Biochemist: The target is a DUF3168 domain-containing protein from Zavarzinia: MIDPVIARLKATAMPPLRLIEGMAELASLAGKQPRAMPAAYVVPLDERAEPAATTLRVRQRVTVTFGVIVIARNVSDLGRGGASLADLAPVREAVRAALLGWGEGDGVTDSPITFAGGQVLDADAGLVAWQDSFTTALYYQQS

The starting nanobody, numbered sequentially, is: QVQLQESGGGLVQPGGSLRLSCAASGTILGFGPMGWYRQAPGKERELVASITFFGTTNYAESVEGRFTISRDNVKNTLYLQMNSLKPEDTAMYYCRDGYSGSWGQGTQVTVSS

Structural biologist: All structures and binding effects here are computed predictions, not measurements.

Biochemist: Consider Gly30→Ser in CDR1. Does it raise, lower or preserve predicted binding?

Structural biologist: It raises it, and this variant becomes the best design so far. Neither residue makes steady contact, but the binder's Ile28 now packs against target Asp46, and its framework Asn73 against target Ala27. Serine may help indirectly by restricting the loop's shape.

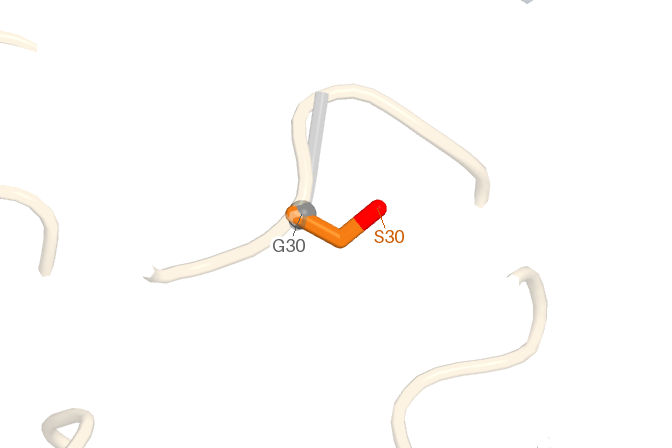
Gly30→Ser, with no target residue near enough to draw; close-ups show old side chains gray, new ones orange and target residues blue. Here and below, any dashes link polar atoms that lie close in one sampled model; a bond that most other predictions lack is treated as absent in the text.

Biochemist: Assess whether Ile28→Val, Thr52→Tyr, Phe54→Tyr and Tyr99→His together damage binding.

Structural biologist: They do; predicted binding suffers badly, and no reliable pose emerges. In CDR2, Thr52 normally hydrogen-bonds to target Asp122, while Phe54 lies against target Ile71, Leu127, Val128 and Ala129. Tyrosines might crowd that patch, but no single mutation can be blamed.

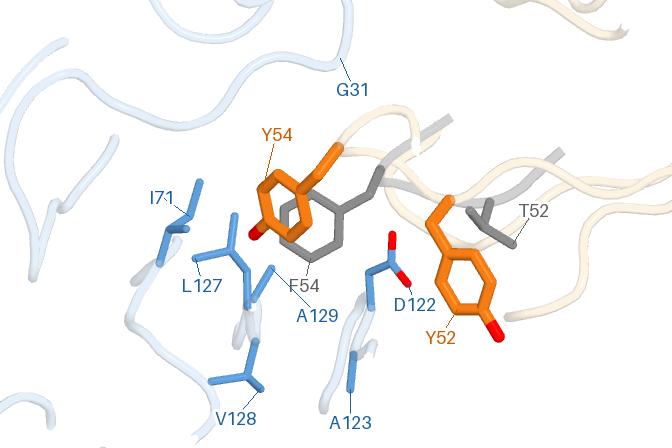
Phe54→Tyr and Thr52→Tyr, with target Ile71, Asp122 and Leu127.

Biochemist: Would Phe31→Leu, Thr52→Val, Phe54→Tyr and Tyr99→Glu tighten or loosen the grip?

Structural biologist: Loosen it greatly, the prediction says, leaving the placement uncertain. Leucine offers less surface to Phe31's hydrophobic partners, including target Leu26, Val43, Leu45 and Ile69. Valine also lacks the hydroxyl that threonine can offer target Asp122. Either could contribute.

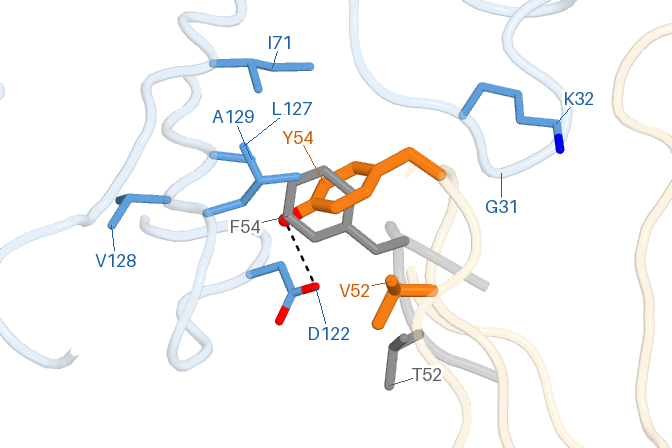
Phe54→Tyr and Thr52→Val, with target Ile71, Asp122 and Ala129.

Biochemist: Would Pro33→Phe, Thr52→Ser and Tyr99→Asp be a gain or a loss?

Structural biologist: Neither, by prediction, so the Ser30 design stays. Serine keeps the hydrogen bond to target Asp122. Pro33 only grazes target Leu121, and phenylalanine finds no steady partner. In CDR3, aspartate gives up Tyr99's packing and hydrogen bond with target Gln119, suggesting some tolerance there.

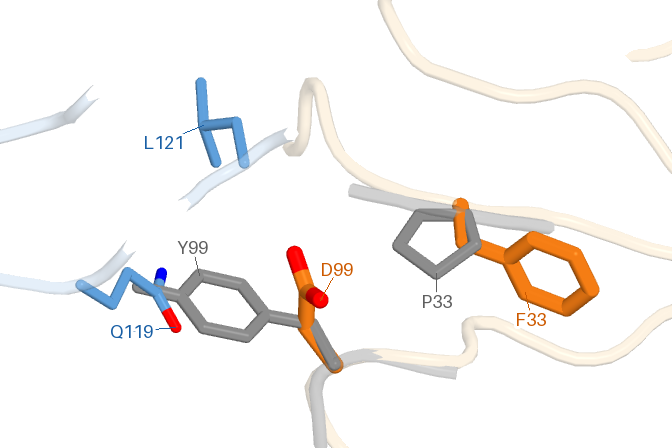
Tyr99→Asp and Pro33→Phe, with target Gln119 and Leu121.

Biochemist: Consider Thr27→Asn, Phe53→Leu, Phe54→Asn and Tyr99→Lys. What happens to binding?

Structural biologist: It is predicted to fall steeply, with no trustworthy pose. Phe53 and Phe54 together cover target Ile71 and Ala129, and Phe53 also reaches target Leu26, Ile69 and Leu121. Removing both rings plausibly strips away hydrophobic packing, though the other mutations may matter too.

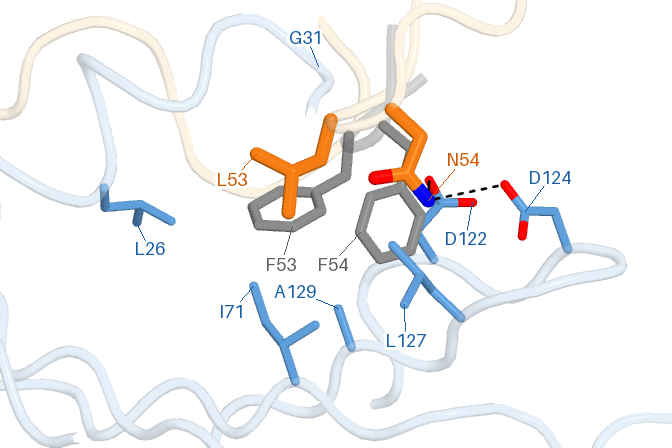
Phe54→Asn and Phe53→Leu, with target Leu26, Ile71 and Ala129.

Biochemist: Assess whether Gly32→Ser, Thr52→Ile and Tyr99→Trp harm binding.

Structural biologist: They do, severely, in the prediction, and again the pose is unresolved. Isoleucine cannot supply a side-chain hydrogen bond to target Asp122. The other mutations add bulk near target Leu121 and Gln119, and these effects cannot be separated.

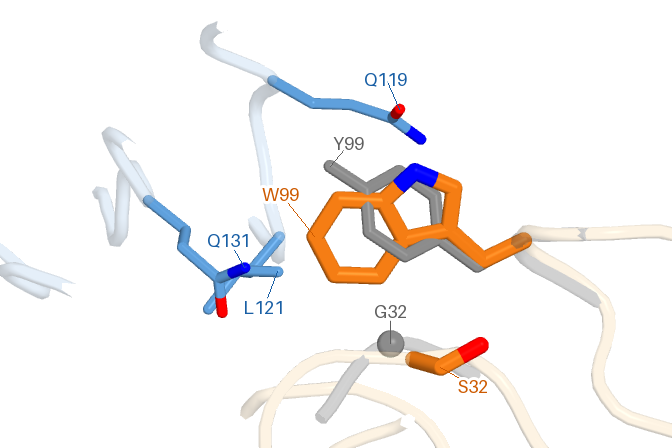
Tyr99→Trp and Gly32→Ser laid onto the earlier design's pose, with target Gln119, Leu121 and Gln131.

Biochemist: Would Leu29→Asn, Gly55→Gln and Thr56→Lys tighten or loosen the hold?

Structural biologist: Tighten it, as modelled, and all three carry forward. Leu29 has no steady partner by now, whereas Asn29 hydrogen-bonds to the backbone of target Pro44 and pairs backbone to backbone with target Leu45. Gln55 adds packing against target Ala30 and Gly31, and the binder's Tyr99 bonds to the backbone of target Val120. Together these apparently outweigh losing Thr56's hydrogen bond to target Asp124 and Asn73's contact with target Ala27.

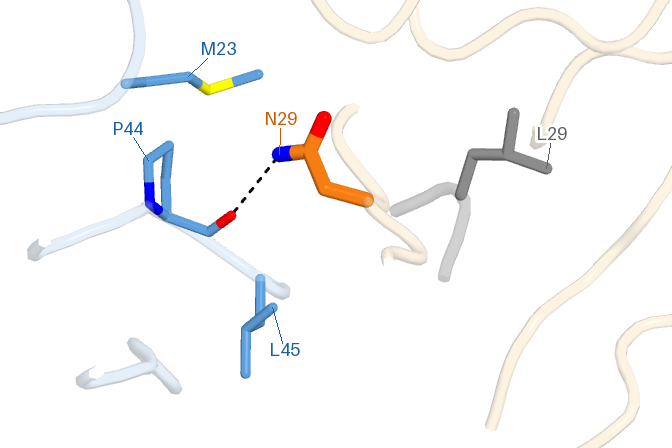
Leu29→Asn, with the old binder laid onto the new pose, beside target Met23, Pro44 and Leu45.

Biochemist: Would Gly32→Leu alone be a gain or a loss?

Structural biologist: A predicted loss. Leucine merely brushes target Gln119 and Leu121, while the binder's Asn29 loses its hydrogen bonds to target Pro44 and Leu45, and its Phe31 leaves target Val43. CDR1 may need glycine's small size or backbone freedom here.

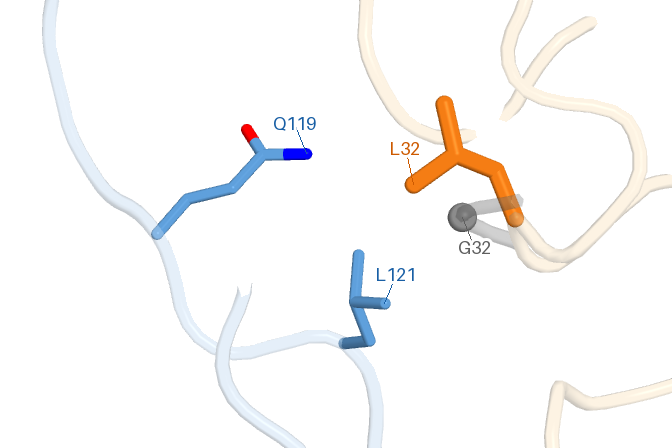
Gly32→Leu, with target Gln119 and Leu121.

Biochemist: Consider Asn29→Ile, Phe54→Trp and Tyr99→Arg. Does binding rise, fall or hold?

Structural biologist: It falls sharply in the prediction. Ile29 makes none of asparagine's hydrogen bonds. Trp54 loses packing with target Val128 and the backbone bond to target Asp122, while Arg99 retains only packing with target Gln119. The binder's Phe31 and Phe53 also slip off target Leu45 and Ile69, respectively, so the disruption is widespread.

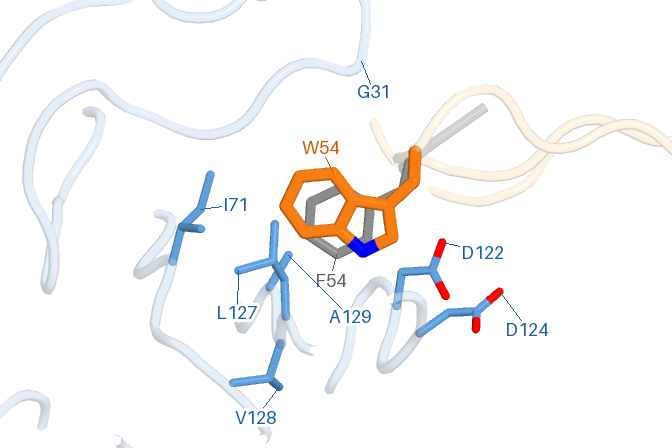
Phe54→Trp, with target Ile71, Asp122, Leu127 and Val128.

Biochemist: Assess whether Gly26→Phe, Met34→Lys, Asn58→Lys and Gly98→Glu damage binding.

Structural biologist: They don't; predicted binding improves, making this the best design so far. Phe26 packs against target Met23 and Leu45, hydrophobic surface that glycine leaves unused. CDR1 trades hydrogen bonds too: Thr27 replaces Asn29 as backbone partner to target Leu45, Ile28's backbone bonds to target Gln119 and Gln131, and Asn29 leaves target Pro44 for Gln119. The three new charged residues make no steady contact, so Phe26 is the tempting explanation, but it is not tested alone.

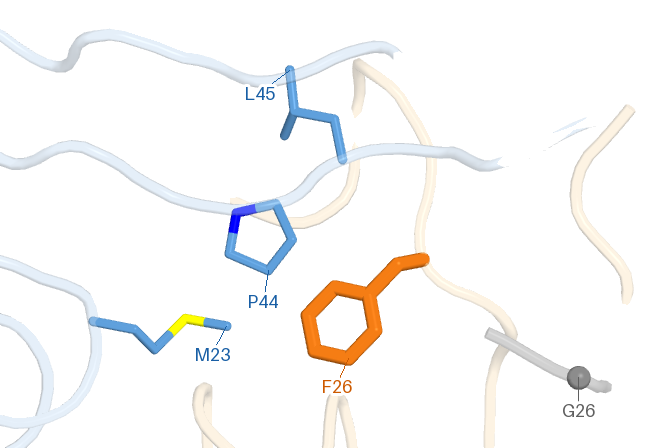
Gly26→Phe, with the old binder laid onto the new pose, beside target Met23, Pro44 and Leu45.

Biochemist: Would Phe31→Tyr tighten or loosen the grip?

Structural biologist: Loosen it, as computed. The ring still meets target Leu26, Val43, Leu45, Ile69 and Leu121, but loses Met23. A hydroxyl is costly to bury without a partner, which probably explains the preference for phenylalanine.

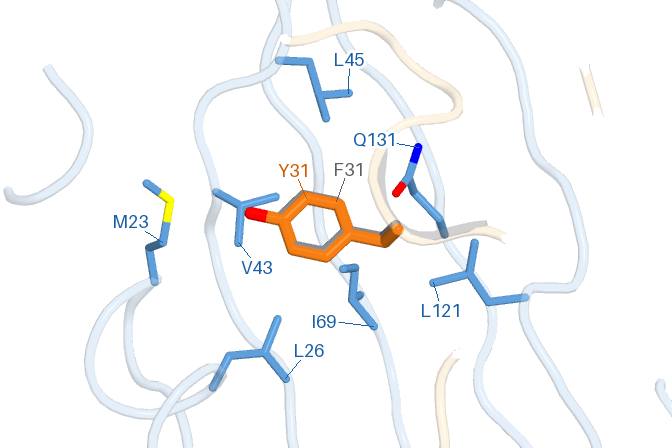
Phe31→Tyr, with target Met23, Leu26, Val43, Leu45 and Ile69.

Biochemist: Would Phe53→Tyr be a gain or a loss?

Structural biologist: A large predicted loss. The ring keeps target Leu121 and Ala129 but loses Leu26, Ile69, Ile71 and Asp122. The binder's Phe54 also shifts from target Ile71 toward Gly31, and its Gln55 leaves target Ala30. This site seems too snug and nonpolar for a hydroxyl.

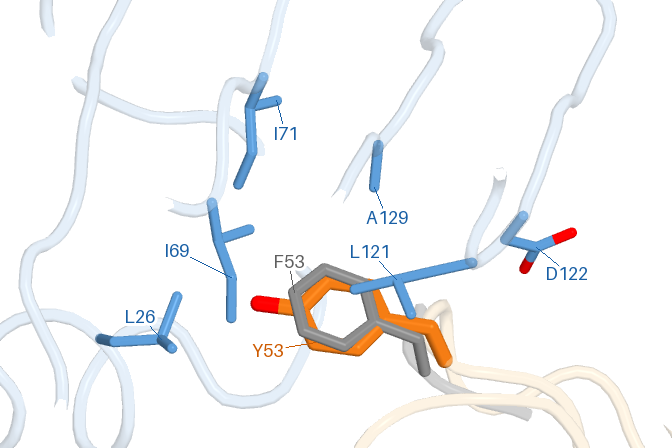
Phe53→Tyr, with target Leu26, Ile69, Ile71 and Leu121.

Biochemist: Consider Ile28→Gly, Lys34→Met, Gln55→Gly and Tyr99→Gln. How does binding respond?

Structural biologist: It is predicted to drop. Gly28 loses isoleucine's packing with target Ser133 and its backbone bonds to target Gln119 and Gln131. The binder's Phe26 and Thr27 lose their contacts as Asn29 returns to its earlier partners, so perhaps Ile28 holds the loop in place. Gly55 also gives up target Ala30. Met34 makes no steady contact, and Gln99 keeps tyrosine's contacts while adding a hydrogen bond to target Gln119.

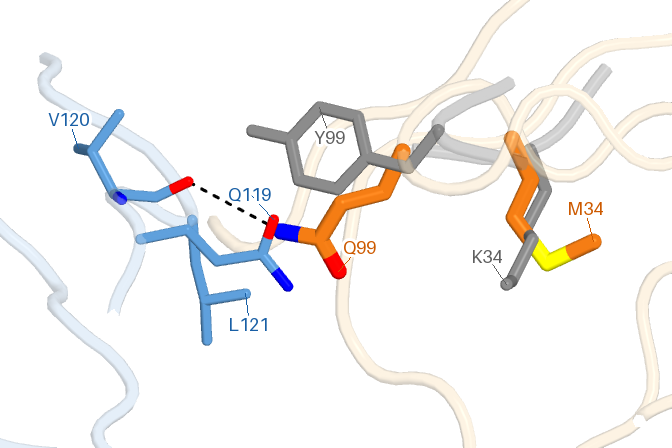
Tyr99→Gln and Lys34→Met, with target Gln119, Val120 and Leu121.

Biochemist: Assess whether Asn29→His, Gly32→Ile and Lys56→His hurt binding.

Structural biologist: They do; predicted binding suffers heavily, and the pose shifts. His56 gains packing and a hydrogen bond with target Asp124, but His29 loses the bond to target Gln119, and Ile32 finds no steady partner. The binder's Phe26, Thr27 and Ile28 all shed contacts. As with leucine, bulk at position 32 may disturb CDR1.

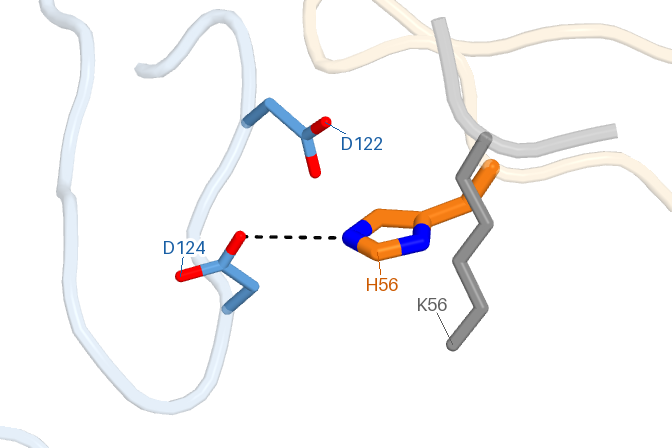
Lys56→His, with target Asp122 and Asp124.

Biochemist: Would Phe26→Tyr, Ile28→Leu, Phe31→Tyr and Thr52→Ser tighten or loosen the hold?

Structural biologist: Loosen it considerably, by prediction. Tyr26 leaves target Met23 and Leu45 for Asp46, Leu28 loses the backbone bonds to target Gln119 and Gln131, and Tyr31 loses target Met23 and Leu121. Ser52 still bonds to target Asp122, and the binder's Thr27 gains contact with target Leu45. Tyr31 is unfavorable alone, but the larger drop suggests that other mutations contribute.

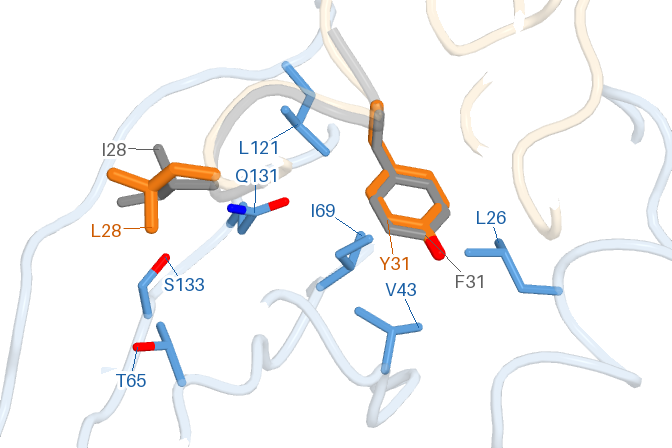
Phe31→Tyr and Ile28→Leu, with target Leu26, Val43, Gln131 and Ser133.

Biochemist: Which design is best overall?

Structural biologist: The one carrying Gly26→Phe, Leu29→Asn, Gly30→Ser, Met34→Lys, Gly55→Gln, Thr56→Lys, Asn58→Lys and Gly98→Glu. Its modelled interface is confident, and it is predicted to bind far better than the start.

Its sequence is: QVQLQESGGGLVQPGGSLRLSCAASFTINSFGPKGWYRQAPGKERELVASITFFQKTKYAESVEGRFTISRDNVKNTLYLQMNSLKPEDTAMYYCRDEYSGSWGQGTQVTVSS

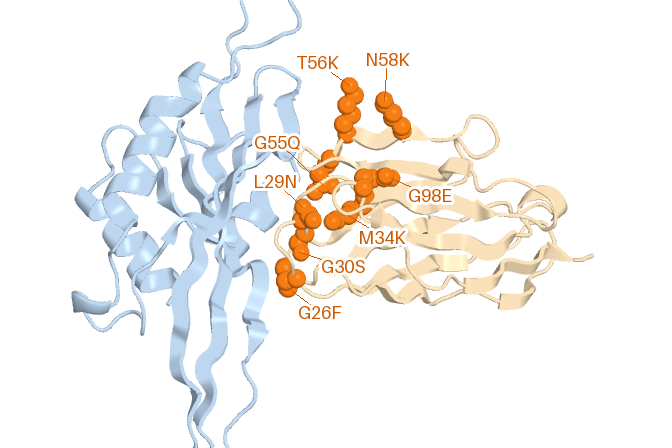
The final complex, with the target pale blue, the binder pale orange and side chains that differ from the start as orange spheres.

Biochemist: What does this target want from a binder?

Structural biologist: The predictions favor phenylalanines at binder positions 31, 53 and 54, covering the target's hydrophobic face from Leu26 and Leu45 across Ile69, Ile71 and Leu121 to Ala129. Another at 26 extends that cover to target Met23. The evidence is firmest at 31 and 53, where tyrosine alone is unfavorable.

Around that core, they favor a small hydroxyl side chain at binder position 52 for target Asp122, and a CDR1 backbone bonded to target Leu45, Gln119 and Gln131, with Ile28, Asn29, Ser30 and Gly32 in the loop. The binder's Gln55 and Tyr99 add peripheral contacts, though 99 seems more forgiving. The predictions argue against adding hydroxyls to the core rings, bulk at 32 or larger or nonpolar residues at 52, although the changes at 52 are only seen alongside other mutations.